Researcher: Which surface of the target does this nanobody cover?

Modeller: A patch of strands and neighbouring loops on an FeS cluster biogenesis domain-containing protein from Candidatus Yanofskybacteria. Every structure and outcome here is a computed prediction, untested by experiment.

Researcher: The target is MATLVGEIKGINNPELTIEVTGQAAEEIVKILYKNSARGLRIAVKGGGCSGMEYVIQLENGPHPTDTIFSGQIIIRDHVETYTIVIDPKSSAYVKGLQIDWEISNLSPRLVFKNPNARSSCSCGLSFDPKVKT

The starting nanobody, numbered sequentially rather than by an antibody scheme, is QVQLVESGGGLVQAGASLRLSCAASGSIGKVTIQQVGWYRQAPGKQRELVAAIYVTFNYTNYADSVKGRFTISRDRAKNMVYLQMNSLKPEDTAVYYCNFIYFYRLKLEESWGQGTQVTVSS

In silico complex, binder last:
């Protein structure tokens, strides 16, 4: 089955765009459902293998300065909506970001790819210990 | 697809109150609302956010200049959004626009009203 690729704009910051693949969107919907969360926060912190690391967190109450992205996907004939939240500091590092889902020998995970990044490392994912994947 | 009509604007003195209304019609029963809000534009200035309800989070955001004076609210049954504006100041003079952001047939769309003038005299 072909993977749908979706570009979404910040509803409160339309100049900021991220890309979420159909596989990633489906997994984000599952994560939010399993954890009874309203949105998924993506943040960038120092300390990953390229000096920066992507971190995901559950989000139920964004700050006024956060950028909010909404997407929709069809799962088994149901329309599902998902929401991603990115803080202002992290938004500087996520322009053109692609969020995908990869199955690896170790475990399936969300992956974060920036085609314009000087570093080629895409493995800086860190989960909140309470996120159920 | 969603049509918006604002009402309730007018000329008032500083310190007065006004309540703006936004009536939504058209495909409103076929959409998934993400955000409803009020924006304003004063002459020679860019349009700015006044208040918004982010539906997913059940969260309301206000511009700093109106916090404590303005209240956004929504009547889902009547497809109405309101802006209660108290302690109005001359700086609040602007055209006020209602805005809905929603999914229709898997596509994120937005609708704007034509605007309602609010003029606050000193």
């Amino acid at each position: 089955m072909a993977t749908l690729v979706g570009e979404i704009k910040g509803i409160n910051n339309p100049e900021l765009t991220i890309e979420v693949t159909g596989q990633a969107a489906e997994e984000i919907v599952k994560i939010l459902y399993k954890n009874s969360a309203r949105g998924l926060r993506i943040a960038v912190k120092g300390g990953g293998c390229s000096g920066m690391e992507y971190v995901i967190q559950l989000e139920n109450g964004p700050h006024p300065t956060d950028t909010i992205f909404s997407g929709q996907i069809i799962i088994r004939d149901h329309v599902e909506t998902y929401t991603i939240v990115i803080d202002p500091k992290s938004s500087a590092y996520v322009k053109g970001l692609q969020i995908d889902w990869e199955i690896s020998n170790l475990s399936p995970r969300l992956v974060f790819k920036n085609p314009n990044a000087r570093s080629s490392c895409s493995c800086g994912l860190s989960f909140d210990p309470k996120v159920k994947t | 697809q969603v049509q918006l009509v604002e009402s309730g604007g007018g000329l008032v003195q500083a310190g007065a109150s006004l309540r703006l209304s936004c009536a939504a019609s058209g495909s409103i029963g076929k959409v998934t609302i993400q955000q409803v809000g009020w924006y304003r534009q004063a002459p020679g200035k860019q349009r700015e956010l006044v208040a918004a309800i982010y539906v997913t989070f059940n969260y309301t955001n206000y511009a700093d200049s109106v916090k404590g004076r303005f209240t956004i609210s929504r009547d889902r049954a009547k497809n109405m959004v309101y802006l209660q504006m108290n302690s109005l100041k001359p700086e609040d003079t602007a055209v006020y626009y209602c805005n809905f952001i929603y999914f229709y047939r898997l596509k994120l769309e937005e609708s704007w009203g034509q605007g309602t003038q609010v003029t606050v005299s000193s």

What does p.Leu106Ile do in CDR3?

Modeller: It is expected to be a much weaker binder. The binder's Leu106 rests against target Gln72, Ile74 and Val79, whereas the variant has no reliable placement. Isoleucine is equally hydrophobic but branches nearer the backbone, so shape probably matters.

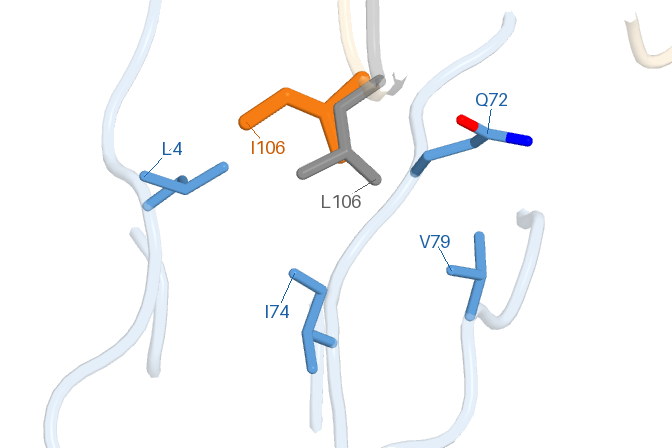
Position 106 with p.Leu106Ile near target Gln72, Ile74 and Val79, with the old side chain gray, the new orange and target residues blue. Only one of the repeated predictions is pictured each time, with dashes for its possible hydrogen bonds; a bond that most other predictions lack is treated as absent in the text.

Researcher: And p.Gln35Glu/p.Thr56Arg?

Modeller: The modelled interface deteriorates sharply. In CDR1, Gln35 only grazes target Ile11 and Asn12, while Thr56 in CDR2 meets target Arg38 and Thr83. With two new charges the binding position becomes uncertain, and their effects cannot be separated.

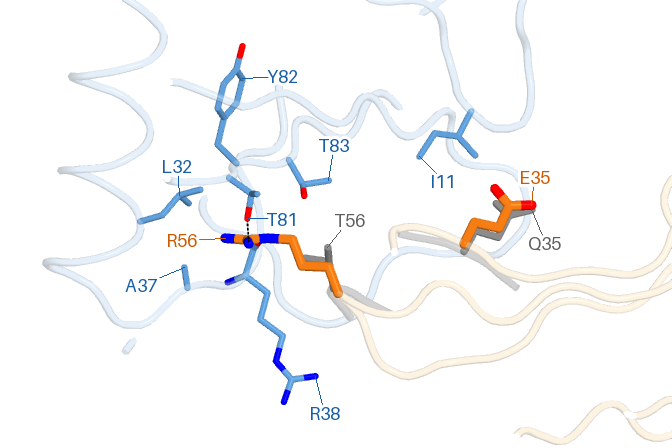
p.Gln35Glu/p.Thr56Arg with target Ile11, Arg38 and Thr83.

Researcher: What about p.Thr32Met/p.Ile101Leu/p.Leu106Val?

Modeller: Expect a far weaker binder, with no dependable pose. The binder's Thr32 brushes target Gln72 and Thr81, and its Ile101 contacts target Ile11. Valine puts another early branch at 106, a plausible but unisolated cause.

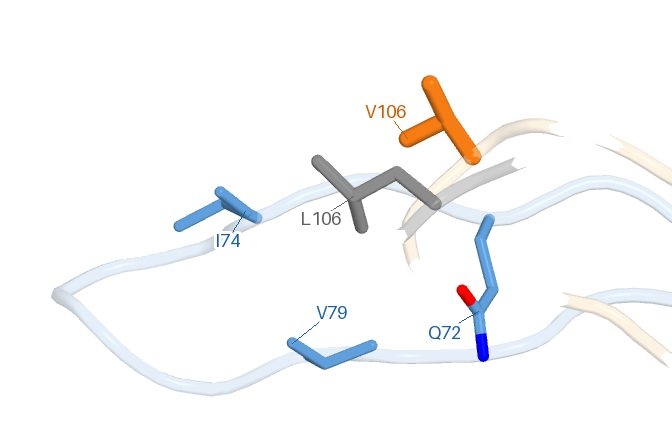
p.Leu106Val, overlaid on the parent's pose, beside target Gln72, Ile74 and Val79.

Researcher: How does p.Tyr54Ser/p.Phe103Gln fare?

Modeller: The modelled interface deteriorates greatly. The binder's Tyr54 lies against target Asn12 and Ile68, and its Phe103 covers target Ser70, Gly71 and Gln72. Smaller polar groups presumably cannot replace both rings, and no clear arrangement emerges.

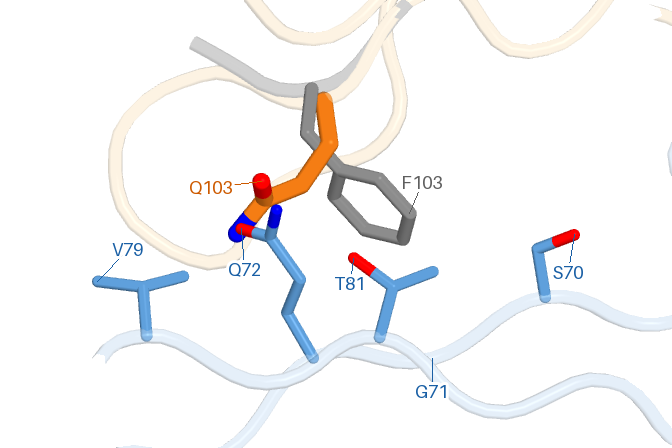
p.Phe103Gln, overlaid on the parent's pose, beside target Ser70, Gly71 and Gln72.

Researcher: And p.Phe57Trp/p.Asn61Val in CDR2?

Modeller: That is expected to be a weaker binder. The binder's Phe57 nestles among target residues including Arg38, Pro62, Ile68, Thr83 and Val85, with a backbone hydrogen bond to Arg38. Its Asn61 touches target Pro64. Tryptophan may be too bulky, though the unsettled pose cannot confirm that.

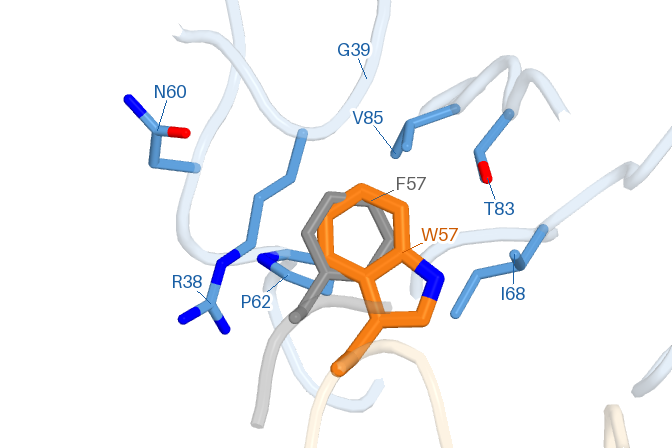
p.Phe57Trp among target Arg38, Pro62, Ile68 and Val85.

Researcher: What follows from p.Tyr54Leu/p.Tyr59Lys/p.Leu108Glu?

Modeller: The modelled interface deteriorates, and the placement is doubtful. The binder gives up the Tyr54 ring and the Tyr59 ring that leans on target Pro64, while Leu108, which skims target Ile11, becomes charged. Lost nonpolar packing is a possible explanation.

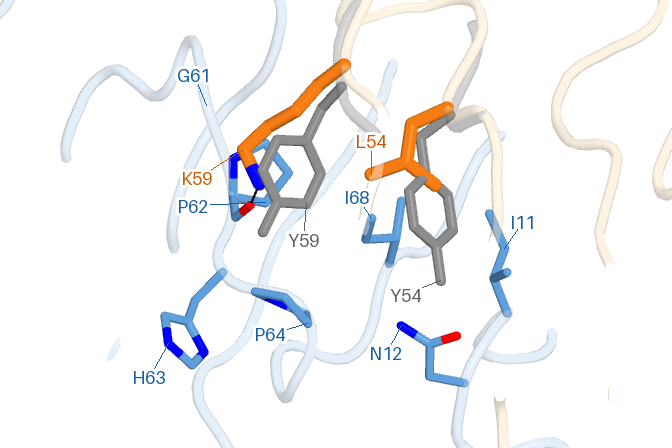
p.Tyr54Leu/p.Tyr59Lys near target Asn12, Pro64 and Ile68.

Researcher: And p.Phe57Trp/p.Leu106Gly?

Modeller: A much weaker binder is expected, again without a trustworthy pose. Besides enlarging residue 57, this removes the side chain facing target Ile74 and Val79. Glycine could also loosen CDR3.

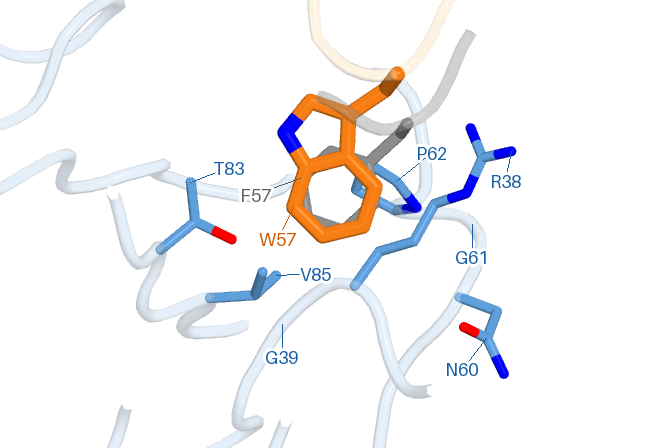
p.Phe57Trp near target Arg38, Pro62, Thr83 and Val85.

Researcher: What about p.Ile101Trp/p.Phe103Ala?

Modeller: The modelled interface deteriorates severely, leaving no convincing arrangement. Tryptophan adds bulk where the binder meets target Ile11, and alanine removes the ring over target Gly71. Either could be responsible.

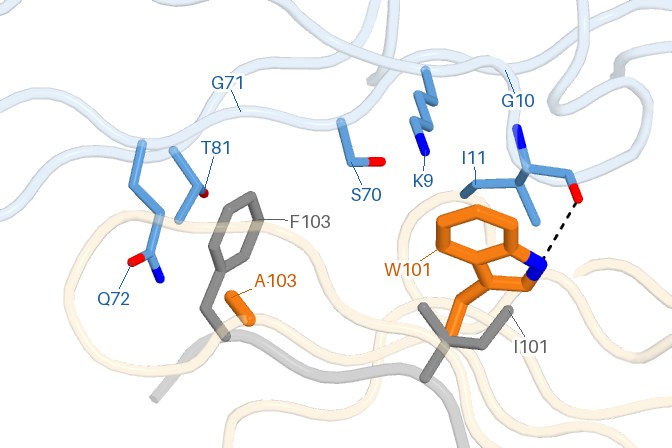
p.Ile101Trp/p.Phe103Ala with target Ile11, Ser70, Gly71 and Gln72.

Researcher: And p.Tyr54Asn/p.Thr56Ile/p.Phe57Leu?

Modeller: It is expected to bind far more weakly. Three CDR2 side chains that together cover target Asn12, Arg38, Ile68 and Thr83 change at once. Without a settled pose, none can be singled out.

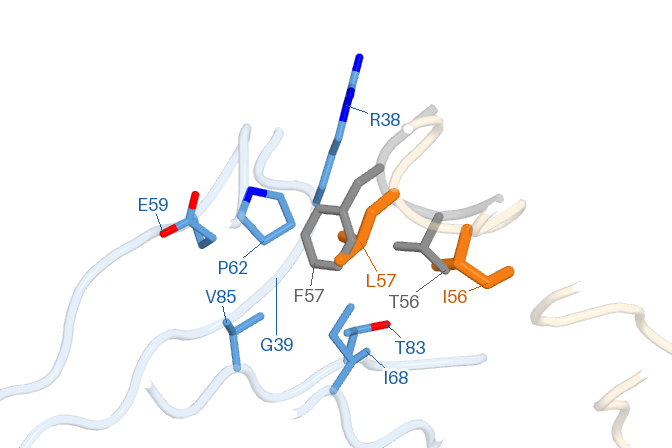
p.Thr56Ile/p.Phe57Leu near target Arg38, Ile68, Thr83 and Val85.

Researcher: What does p.Gln34Glu do in CDR1?

Modeller: The modelled interface improves, so this becomes the parent sequence. Glutamine and glutamate both touch target Ser70 and hydrogen bond to it. The unchanged contacts do not explain the gain, although a carboxylate may accept a stronger bond from the serine hydroxyl.

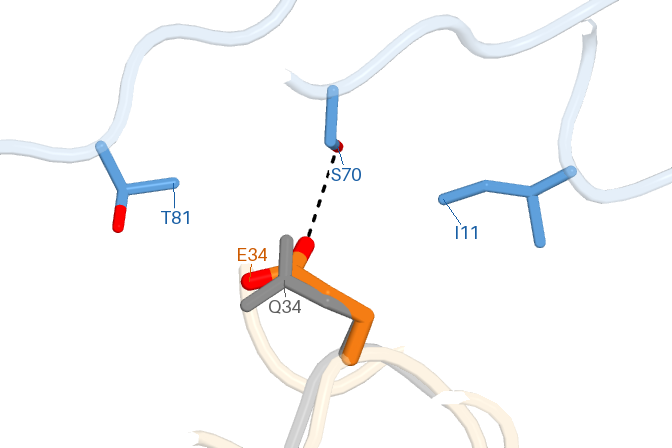
p.Gln34Glu beside target Ile11, Ser70 and Thr81.

Researcher: On that parent, how about p.Gln35Arg/p.Thr60Pro/p.Arg105Lys?

Modeller: This is expected to be a stronger binder, and all three mutations join the parent sequence. Arg35 lies against target Ile11, as Gln35 does in the parent. Binder positions 60 and 105 make no lasting contact before or after, and Thr56 loses touch with target Thr83. These contacts leave the gain unexplained.

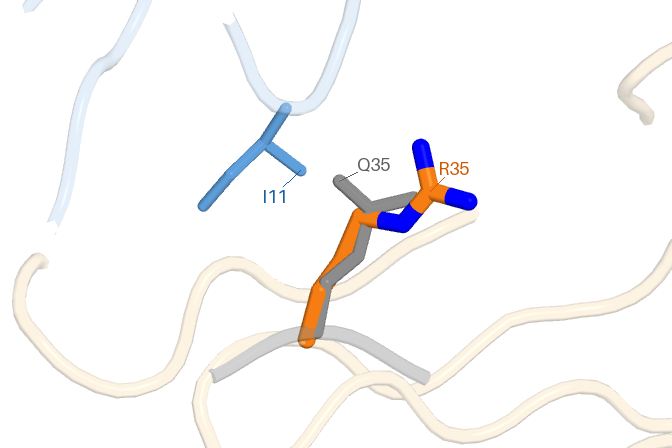
p.Gln35Arg beside target Ile11.

Researcher: And p.Leu106Phe?

Modeller: The modelled interface holds about level, so the parent keeps leucine. Phenylalanine retains target Gln72, Ile74 and Val79 and also reaches Leu4. Given the isoleucine, valine and glycine variants, this site seems to suit a sizeable hydrophobic side chain that branches away from the backbone.

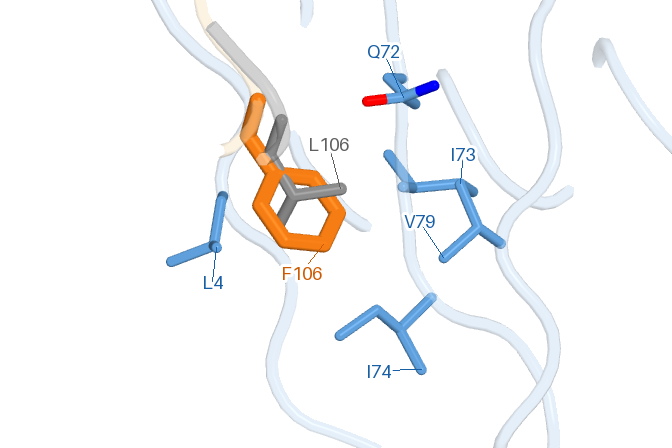
p.Leu106Phe with target Leu4, Gln72, Ile74 and Val79.

Researcher: What about p.Phe103Ile?

Modeller: Expect a much weaker binder, with no secure placement. This single mutation suggests that hydrophobicity alone is insufficient. A flat ring probably fits over target Ser70, Gly71 and Gln72, where glycine leaves the backbone exposed. The glutamine and alanine variants are consistent with that.

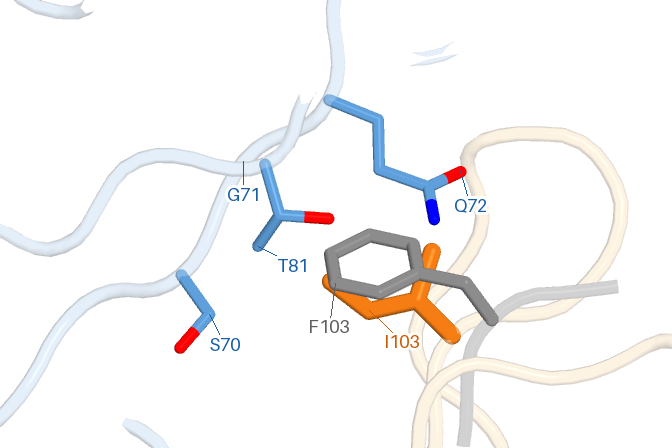
p.Phe103Ile over target Ser70, Gly71 and Gln72.

Researcher: And p.Thr32His/p.Tyr54His/p.Phe57Met?

Modeller: The modelled interface deteriorates substantially. His32 loses the hydrogen bond that the parent's Thr32 makes to target Gln72. His54 keeps target Ile68 and bonds to Ser70 but leaves Asn12. Met57 keeps the backbone bond to target Arg38 but loses Ile68 and Val85, and Thr56 parts from Arg38. New contacts from binder Asn58 to target Arg38 and binder Tyr59 to target Pro62 apparently cannot compensate.

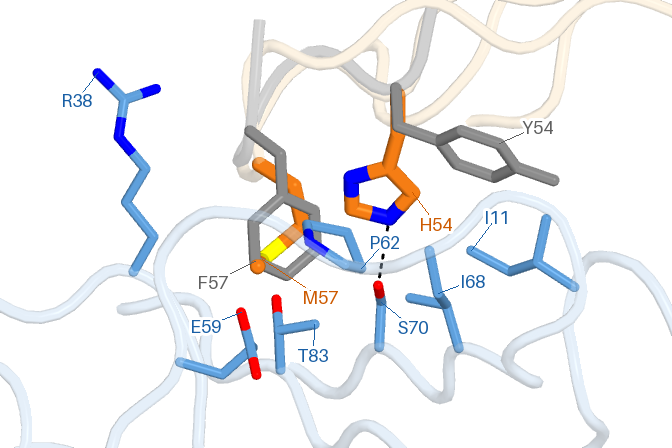
p.Tyr54His/p.Phe57Met near target Arg38, Ile68, Ser70 and Thr83.

Researcher: How does p.Thr56Arg/p.Phe57Leu fare?

Modeller: It is expected to be a stronger binder, and both mutations are kept. The backbone hydrogen bond to target Arg38 passes from binder residue 57 to Arg56, which also touches target Thr81. Leu57 covers less than phenylalanine but retains target Arg38, Ile68, Thr83 and Val85, perhaps the contacts that matter most.

Elsewhere, binder Tyr54 gains target Ile11, Tyr59 gains Pro62 and Phe103 gains Thr81, while Leu106 loses Val79. Both mutations also appear in poorer variants, so their value may depend on each other or on the surrounding sequence.

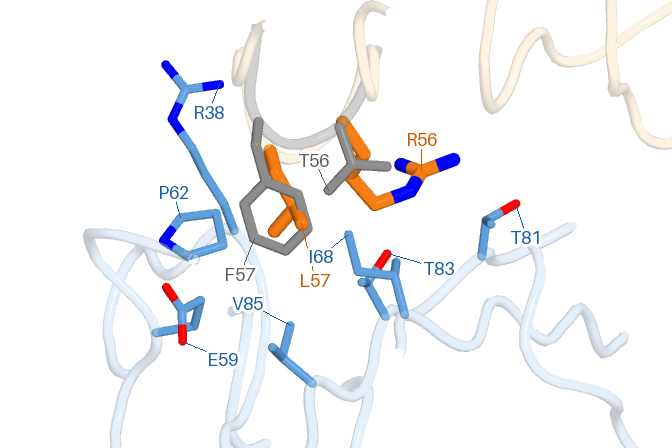
p.Thr56Arg/p.Phe57Leu with target Arg38, Ile68, Thr81, Thr83 and Val85.

Researcher: Which design is best overall?

Modeller: That one, whose interface is confidently predicted and much improved over the start. It carries p.Gln34Glu/p.Gln35Arg/p.Thr56Arg/p.Phe57Leu/p.Thr60Pro/p.Arg105Lys.

Its sequence is QVQLVESGGGLVQAGASLRLSCAASGSIGKVTIERVGWYRQAPGKQRELVAAIYVRLNYPNYADSVKGRFTISRDRAKNMVYLQMNSLKPEDTAVYYCNFIYFYKLKLEESWGQGTQVTVSS

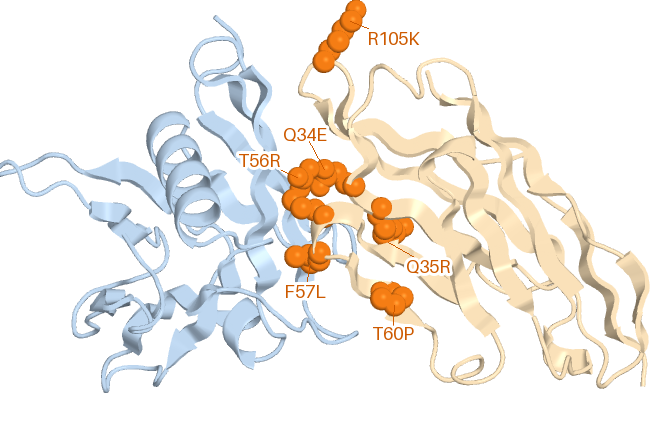
The whole final complex, with the target pale blue, the binder pale orange and side chains that differ from the start as orange spheres.

Researcher: So what does this target want from a binder?

Modeller: The predictions favor an aromatic ring at binder position 103 over target Ser70 to Gln72, leucine or phenylalanine at 106 against target Ile74, and glutamate at 34 bonding to target Ser70. In CDR2 they favor Arg56 paired with Leu57, giving a backbone bond to target Arg38 and hydrophobic contact with Ile68 and Val85. Tyr54 beside target Ile11 and Ile68 also seems worth keeping, and Arg35, Tyr59 and Asn61 complete the binder's contact surface.

They most clearly disfavor isoleucine at 103 or 106. Replacing Tyr54, shrinking 103 or 106, and placing tryptophan at 57 also look unfavorable, though that evidence comes only from combined mutations.